The starting design is an 86-residue minibinder that sits against the sporulation protein YabP, pairing a short strand with a target strand and laying its fourth helix alongside. All structures, and the effect of every sequence change, come from computer prediction rather than measurement.

Target: MMDEKPKLARKHSLDMENREKARITGVNDVISFDLENVLLETDYGMMTIHGDDLHVRRLSVEKGEVDVDGRIDAIQYSDVKSYAKKGSSVMSRLFG

Starting binder: SNQYEFIDPDAKEVIREMAERFAREYKEKRAAGGSPEFEFDEDNGGGMYDEFMRRMRKNFPDVDRRTMNMYQNYFLLLFLILIKQN

This is the structural model for those sequences.
């Protein structure tokens, strides 16, 4: 019974320098990014980076690592499971 | 808003072609039973970043840095979408 490998939450870290460089690990998926917003899925919620002139400097798909350069104004988390399980979409809400 | 809606159509075409080529190469390596480490990295030469920059600077030499950053983001997002298909 104890030989099963339980699915453990992936370690997630954020290292930020000068509000200009963010190094992020434990990224399960890159949902979207543009000059003002980077949206990443982690085991601890949906991570959003708000800023300006943001761009992805480095991306390792297999390692789940993302480096972002730009002006970083805010970093916040939201509950991705609650949002995803409701099944709502931005397009549906805008037109519905 | 959709920042990518306003990209020069000629730039969109060049970027799409590159993203499709790299995505096809990635998928071929995965299909051959490998576990390819895909990495886009501005600091490690000879890779996907270098080809992107070479192609964009050749075709669009007067584009400012902010626009080039937007093009790079668009390229990576397209690549990620394409490798998730199938």
């Amino acid at each position: 019974m104890m030989d099963e490998k339980p699915k453990l939450a992936r370690k997630h870290s954020l290292d930020m320098e000068n509000r200009e460089k963010a190094r992020i690990t434990g990224v399960n998926d890159v949902i979207s990014f543009d000059l003002e917003n980077v949206l990443l899925e982690t085991d601890y919620g949906m991570m959003t980076i708000h800023g300006d002139d943001l761009h992805v400097r480095r991306l390792s798909v297999e390692k789940g690592e993302v480096d972002v350069d730009g002006r970083i104004d805010a970093i916040q988390y939201s509950d991705v499971k609650s949002y995803a399980k409701k099944g709502s979409s931005v397009m549906s809400r805008l037109f519905g | 808003s959709n920042q990518y809606e306003f990209i020069d159509p000629d730039a969109k075409e060049v970027i799409r072609e590159m993203a499709e080529r790299f995505a096809r190469e990635y998928k071929e390596k995965r299909a051959a039973g490998g576990s390819p480490e895909f990495e886009f990295d501005e600091d490690n030469g000879g890779g996907m970043y270098d080809e992107f920059m070479r192609r964009m600077r050749k075709n669009f030499p007067d584009v400012d840095r902010r626009t080039m950053n937007m093009y790079q983001n668009y390229f990576l997002l397209l690549f990620l979408i394409l490798i998730k298909q199938n």

The binder's strand, around Phe40, meets target Arg57 to Ser60. Its fourth helix runs from target Asp52 across Phe33 to Asp29, and its first helix touches target Phe33 to Leu35. Each step makes one or two swaps in the reference, the best binder so far.

What does valine in place of Asn73, in the fourth helix, do?

Prediction: The design is predicted to bind far worse. Asparagine hydrogen-bonds to the backbone of target Leu54 and Val56 and packs against Phe33 and His55. Valine keeps only the Phe33 contact and, lacking an amide, probably leaves those backbone groups unsatisfied.

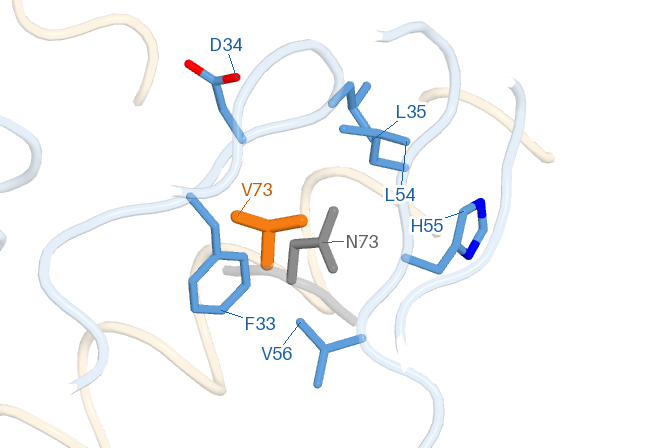
Valine (orange) in place of Asn73 (gray), with target Phe33, Leu54, His55 and Val56 in blue. Each close-up shows one of several predicted models, with close polar atoms joined by dashes; the text goes by what most predictions agree on, which may be fewer bonds.

How do tryptophan in place of strand residue Asp41 and serine in place of Gln72 fare?

Prediction: Predicted affinity is lower. Tryptophan rests on target Arg58 as aspartate does, but the short serine loses glutamine's hydrogen bond to the target's Val56 backbone. Binder Glu42 also loses its backbone pairing with target Arg57. Neither swap can be blamed alone.

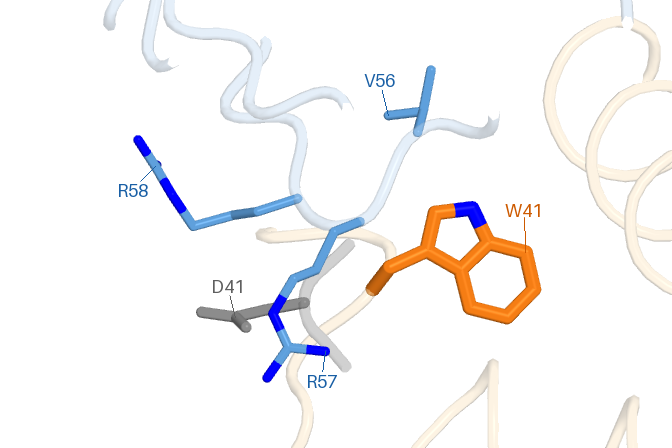
Tryptophan in place of Asp41, with target Val56, Arg57 and Arg58.

What about histidine in place of Arg30, in the second helix?

Prediction: The modelled interface is about as good as before. Arginine only grazes target Glu62 and histidine makes no lasting contact, so little seems to be at stake.

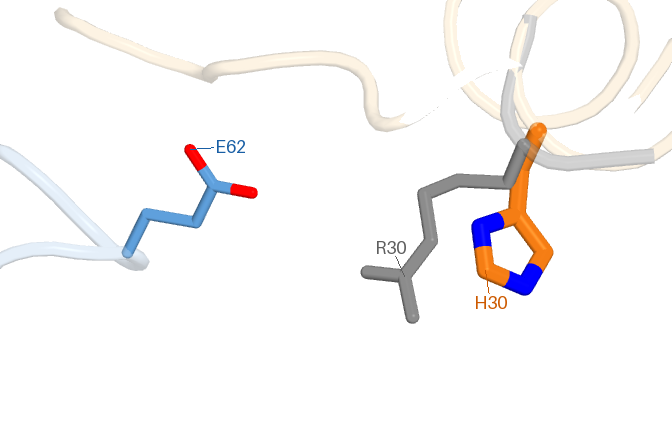
Histidine in place of Arg30, with target Glu62.

What happens with methionine in place of Glu42, in the loop after the strand?

Prediction: The design comes out ahead in the prediction and becomes the reference. Methionine gives up a salt bridge to target Arg57 and a hydrogen bond to His55, but keeps the backbone pairing and packing with Arg57. Binder Phe40 now reaches target Val56. Glutamate's polar contacts may not repay the cost of shedding its water.

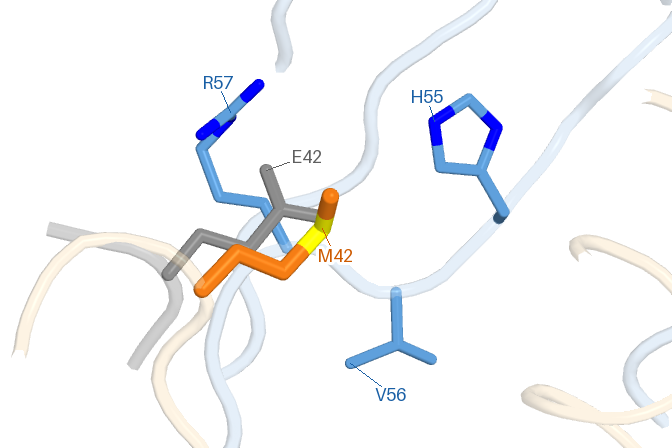
Methionine in place of Glu42, with target His55, Val56 and Arg57.

Do phenylalanine in place of Leu78 and valine in place of Ile81 matter?

Prediction: Predicted affinity holds steady, so the reference stays. Both positions, in the fourth helix, meet the target's C-terminal tail. Phenylalanine keeps leucine's contact with target Phe95, while valine keeps Met91 and adds Leu94, exchanging one hydrophobic fit for another.

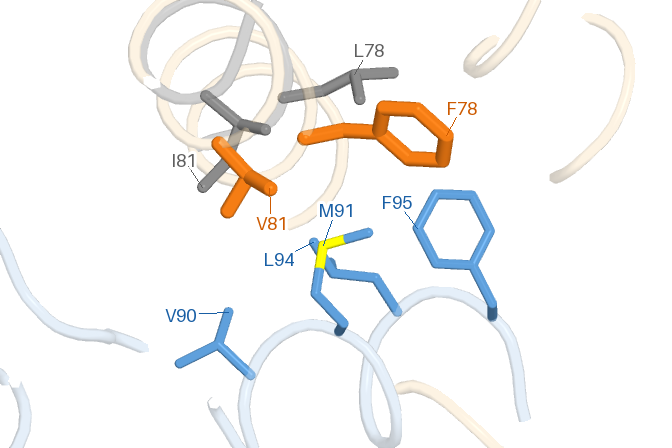
Phenylalanine in place of Leu78 and valine in place of Ile81, with target Met91, Leu94 and Phe95.

How about tryptophan in place of Tyr4, in the first helix, with isoleucine in place of Leu76?

Prediction: The design finishes level in the prediction. Tyrosine hydrogen-bonds to the target's Phe33 backbone and packs on Asp34 and Leu94, whereas tryptophan just brushes Asp34. Isoleucine keeps target Val56 and adds Leu59. These changes may cancel, or both be minor.

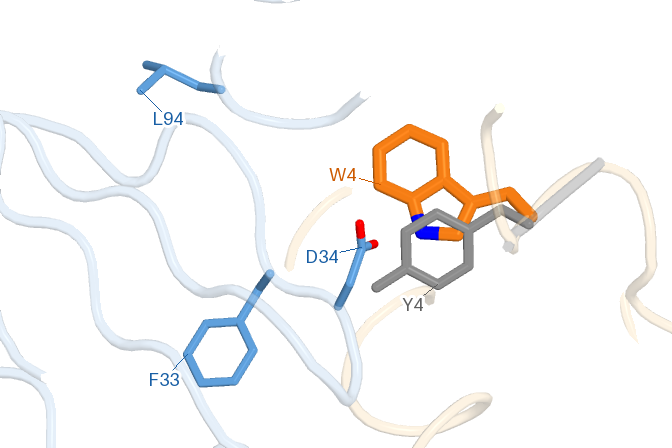
Tryptophan in place of Tyr4, with target Phe33, Asp34 and Leu94.

What follows from glutamine in place of Phe40, on the strand?

Prediction: The modelled interface deteriorates. Backbone pairing with target Leu59 survives, but the ring's packing on Val56 disappears. A polar side chain probably covers this hydrophobic spot poorly.

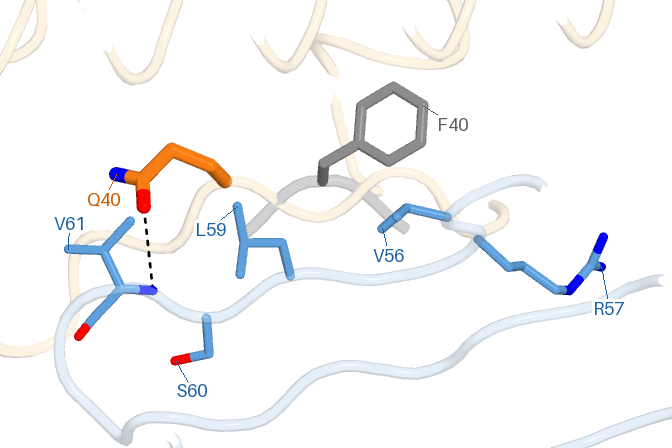
Glutamine in place of Phe40, with target Val56 and Leu59.

And methionine in place of Leu77, in the fourth helix?

Prediction: The design is predicted to bind about as well. Leucine skims target Val30, Phe33 and Leu94, while the flexible methionine settles against Ser32, Phe33 and Leu94. The closer contact brings no evident benefit.

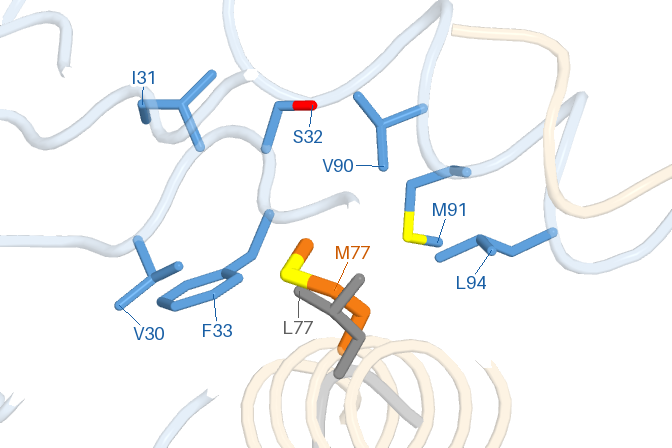
Methionine in place of Leu77, with target Val30, Ser32, Phe33 and Leu94.

What comes of glutamine in place of Met70 and arginine in place of Asn73?

Prediction: The pair comes out behind in the prediction. Glutamine loses methionine's packing on target Leu35. The long arginine lies against target Phe33 and Leu35 without making asparagine's backbone hydrogen bonds. That echoes the valine result, though either swap could contribute.

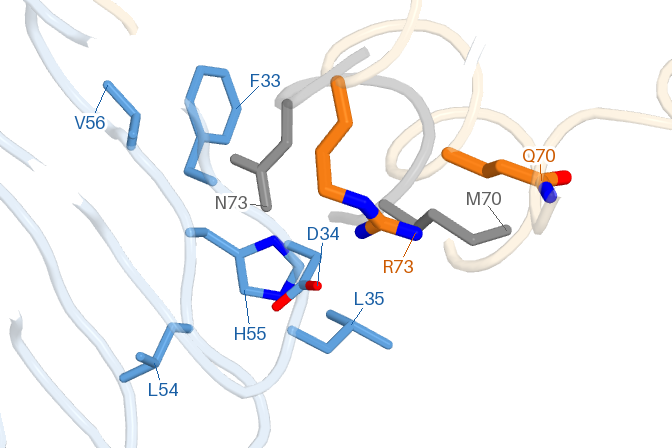
Glutamine in place of Met70 and arginine in place of Asn73, with target Phe33, Leu35, Leu54 and Val56.

How does the binder take glutamine in place of Ser1 and proline in place of Leu77?

Prediction: It is predicted to bind worse. Neither residue at position 1 holds the target, and proline contacts only target Leu94. Proline lacks the backbone NH a helix needs, and distortion could explain why binder Asn73 loses its bond to target Val56.

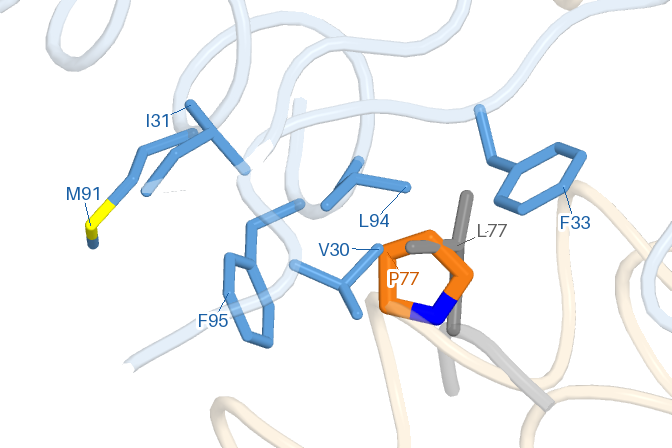
Proline in place of Leu77, with target Val30, Phe33 and Leu94.

What does leucine in place of Tyr4 do?

Prediction: Predicted affinity is essentially unchanged. Tyrosine's hydrogen bond and packing vanish, and leucine merely grazes target Arg93. The ring and its hydroxyl therefore look dispensable.

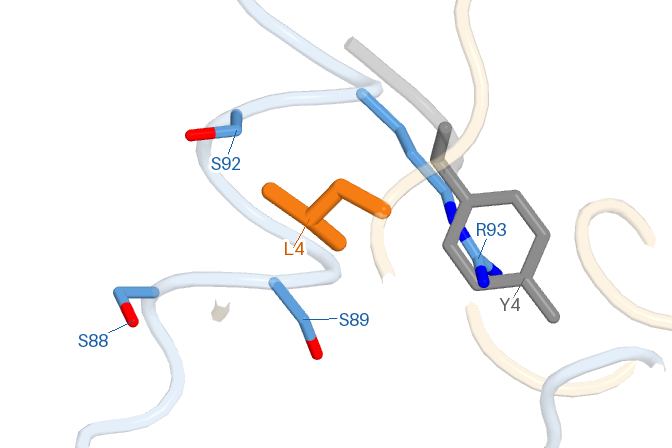
Leucine in place of Tyr4, with the old binder laid onto the new pose and target Ser92 and Arg93 drawn.

What about phenylalanine in place of Tyr4 with glutamate in place of Gln72?

Prediction: The modelled interface deteriorates sharply. Phenylalanine retains only target Leu94. Glutamate bonds to target His55 instead of the Val56 backbone, and binder Arg66 loses its salt bridge to target Asp52. Given position 4's tolerance, glutamate is the likelier cause, perhaps because it cannot donate a hydrogen bond and brings charge near the backbone, but it is not tested alone.

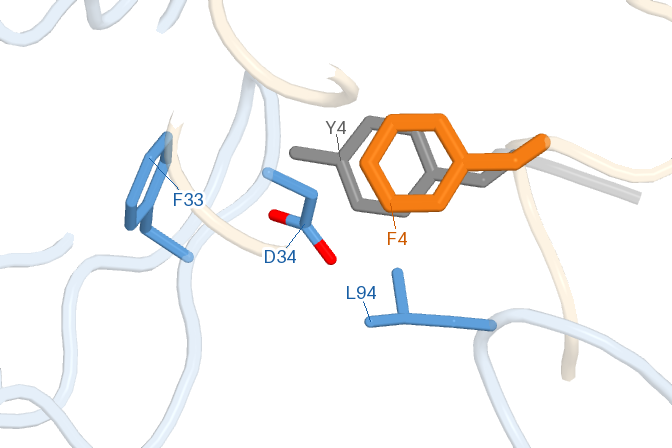
Phenylalanine in place of Tyr4, with target Phe33, Asp34 and Leu94.

How do arginine in place of Tyr4 and valine in place of Ile81 compare?

Prediction: They roughly match the reference in predicted affinity. Arginine drops tyrosine's contacts and barely reaches target Asn37, while valine again adds target Leu94 to Met91. Binder Glu5 takes over Gln3's bond to the target's Leu35 backbone, suggesting an adaptable first helix.

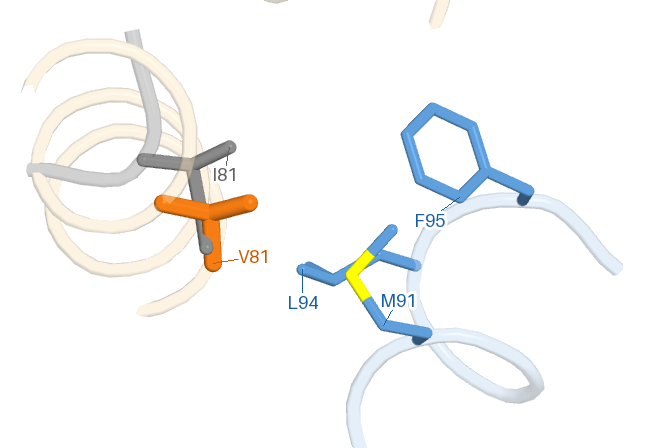
Valine in place of Ile81, with target Met91, Leu94 and Phe95.

Does tyrosine in place of Ile81 make a difference?

Prediction: The modelled interface neither improves nor deteriorates. The larger ring extends the contact from target Met91 to Leu94 and Phe95, so covering more of the tail appears to earn little.

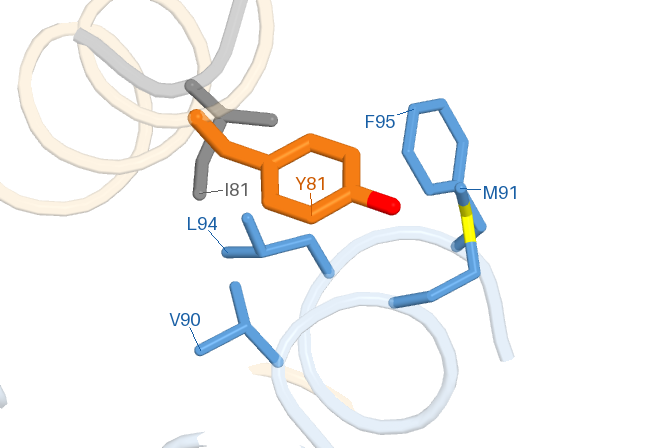
Tyrosine in place of Ile81, with target Met91, Leu94 and Phe95.

What happens with aspartate in place of Arg30 and histidine in place of Leu78?

Prediction: The design is predicted to bind much as before. Aspartate forfeits the salt bridge that arginine makes to target Glu62 in this reference, and histidine keeps leucine's contact with target Phe95. That salt bridge seems to count for little.

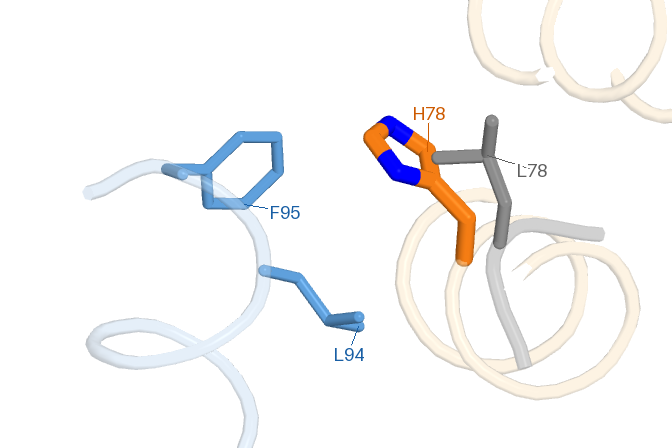
Histidine in place of Leu78, with target Leu94 and Phe95.

What does isoleucine in place of Asn73 do?

Prediction: Predicted affinity is lower. Isoleucine packs against target Phe33, Asp34 and His55 but cannot hydrogen-bond to the Leu54 and Val56 backbone. All three replacements lose those bonds, which suggests that packing cannot substitute for them.

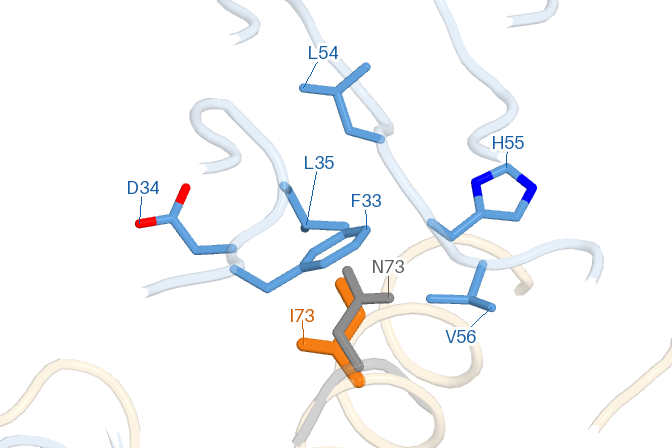
Isoleucine in place of Asn73, with target Phe33, Asp34, Leu54, His55 and Val56.

How about lysine in place of Met42 and aspartate in place of Leu78?

Prediction: The two designs tie in the prediction. Lysine keeps the backbone pairing and packing with target Arg57 despite their like charges, and aspartate lets go of target Phe95. Position 42 may need a long aliphatic stem more than any particular charge pairing.

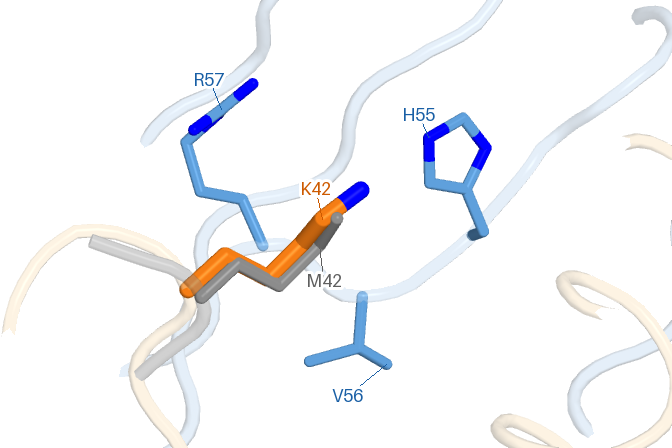
Lysine in place of Met42, with target His55, Val56 and Arg57.

What follows from valine in place of Leu76 and asparagine in place of Phe79, both in the fourth helix?

Prediction: The design is predicted to bind better and becomes the reference. Valine still packs on target Val56, while asparagine loses phenylalanine's faint touch on Val61. The gains lie elsewhere: binder Glu37 and Phe38 engage target Glu62, and binder Glu39 hydrogen-bonds to target Ser60. Smaller side chains may let the strand settle closer, though neither swap can be credited alone.

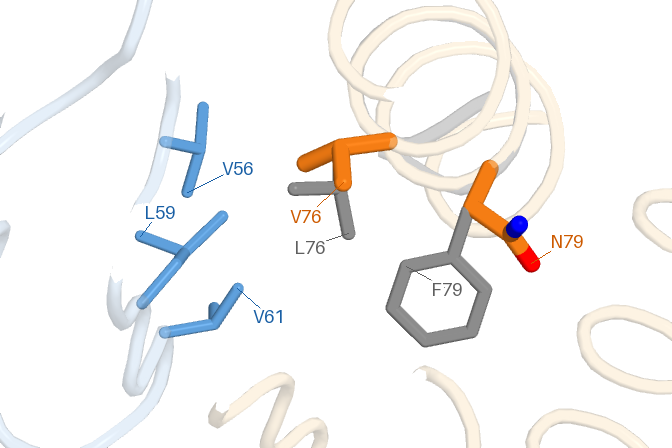
Valine in place of Leu76 and asparagine in place of Phe79, with target Val56, Leu59 and Val61.

What do serine in place of Gln72 and isoleucine in place of Leu77 do?

Prediction: Predicted affinity stays about level. Serine again loses the bond to the target's Val56 backbone, while isoleucine firms up a light contact with Phe33. Glutamine's bond thus looks expendable here, unless isoleucine compensates.

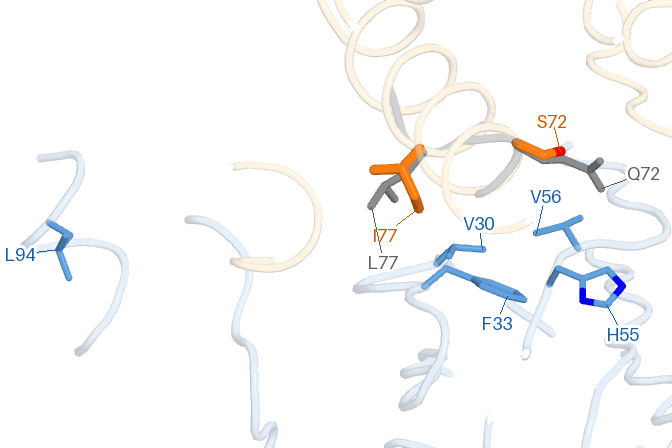
Serine in place of Gln72 and isoleucine in place of Leu77, with target Phe33 and Val56.

The best design overall carries Met42, Val76 and Asn79. It is predicted to bind far better than the start, and its modelled interface is confident.

Final binder: SNQYEFIDPDAKEVIREMAERFAREYKEKRAAGGSPEFEFDMDNGGGMYDEFMRRMRKNFPDVDRRTMNMYQNYFVLLNLILIKQN

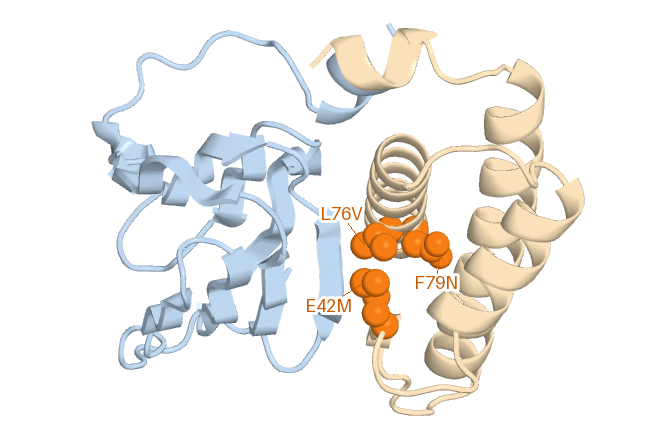
The final complex, with the target pale blue, the binder pale orange and the changed side chains as orange spheres.

Against YabP, the predictions favor a binder whose backbone pairs along target Arg57 to Val61, with a hydrophobic side chain such as Phe40 covering target Val56. In the adjacent helix they favor Asn73, whose short amide bonds to the target's Leu54 and Val56 backbone. Methionine is preferred to glutamate at binder position 42, and the smaller Val76 and Asn79 are favored as a pair. Binder positions 4, 30, 78 and 81 tolerate variety, and extra contact with the target's tail brings no predicted gain. The predictions argue against valine or isoleucine at binder position 73 and glutamine at 40. Less certainly, since they appear only in paired swaps, they also disfavor tryptophan at 41, glutamine at 70, glutamate at 72, arginine at 73 and proline at 77.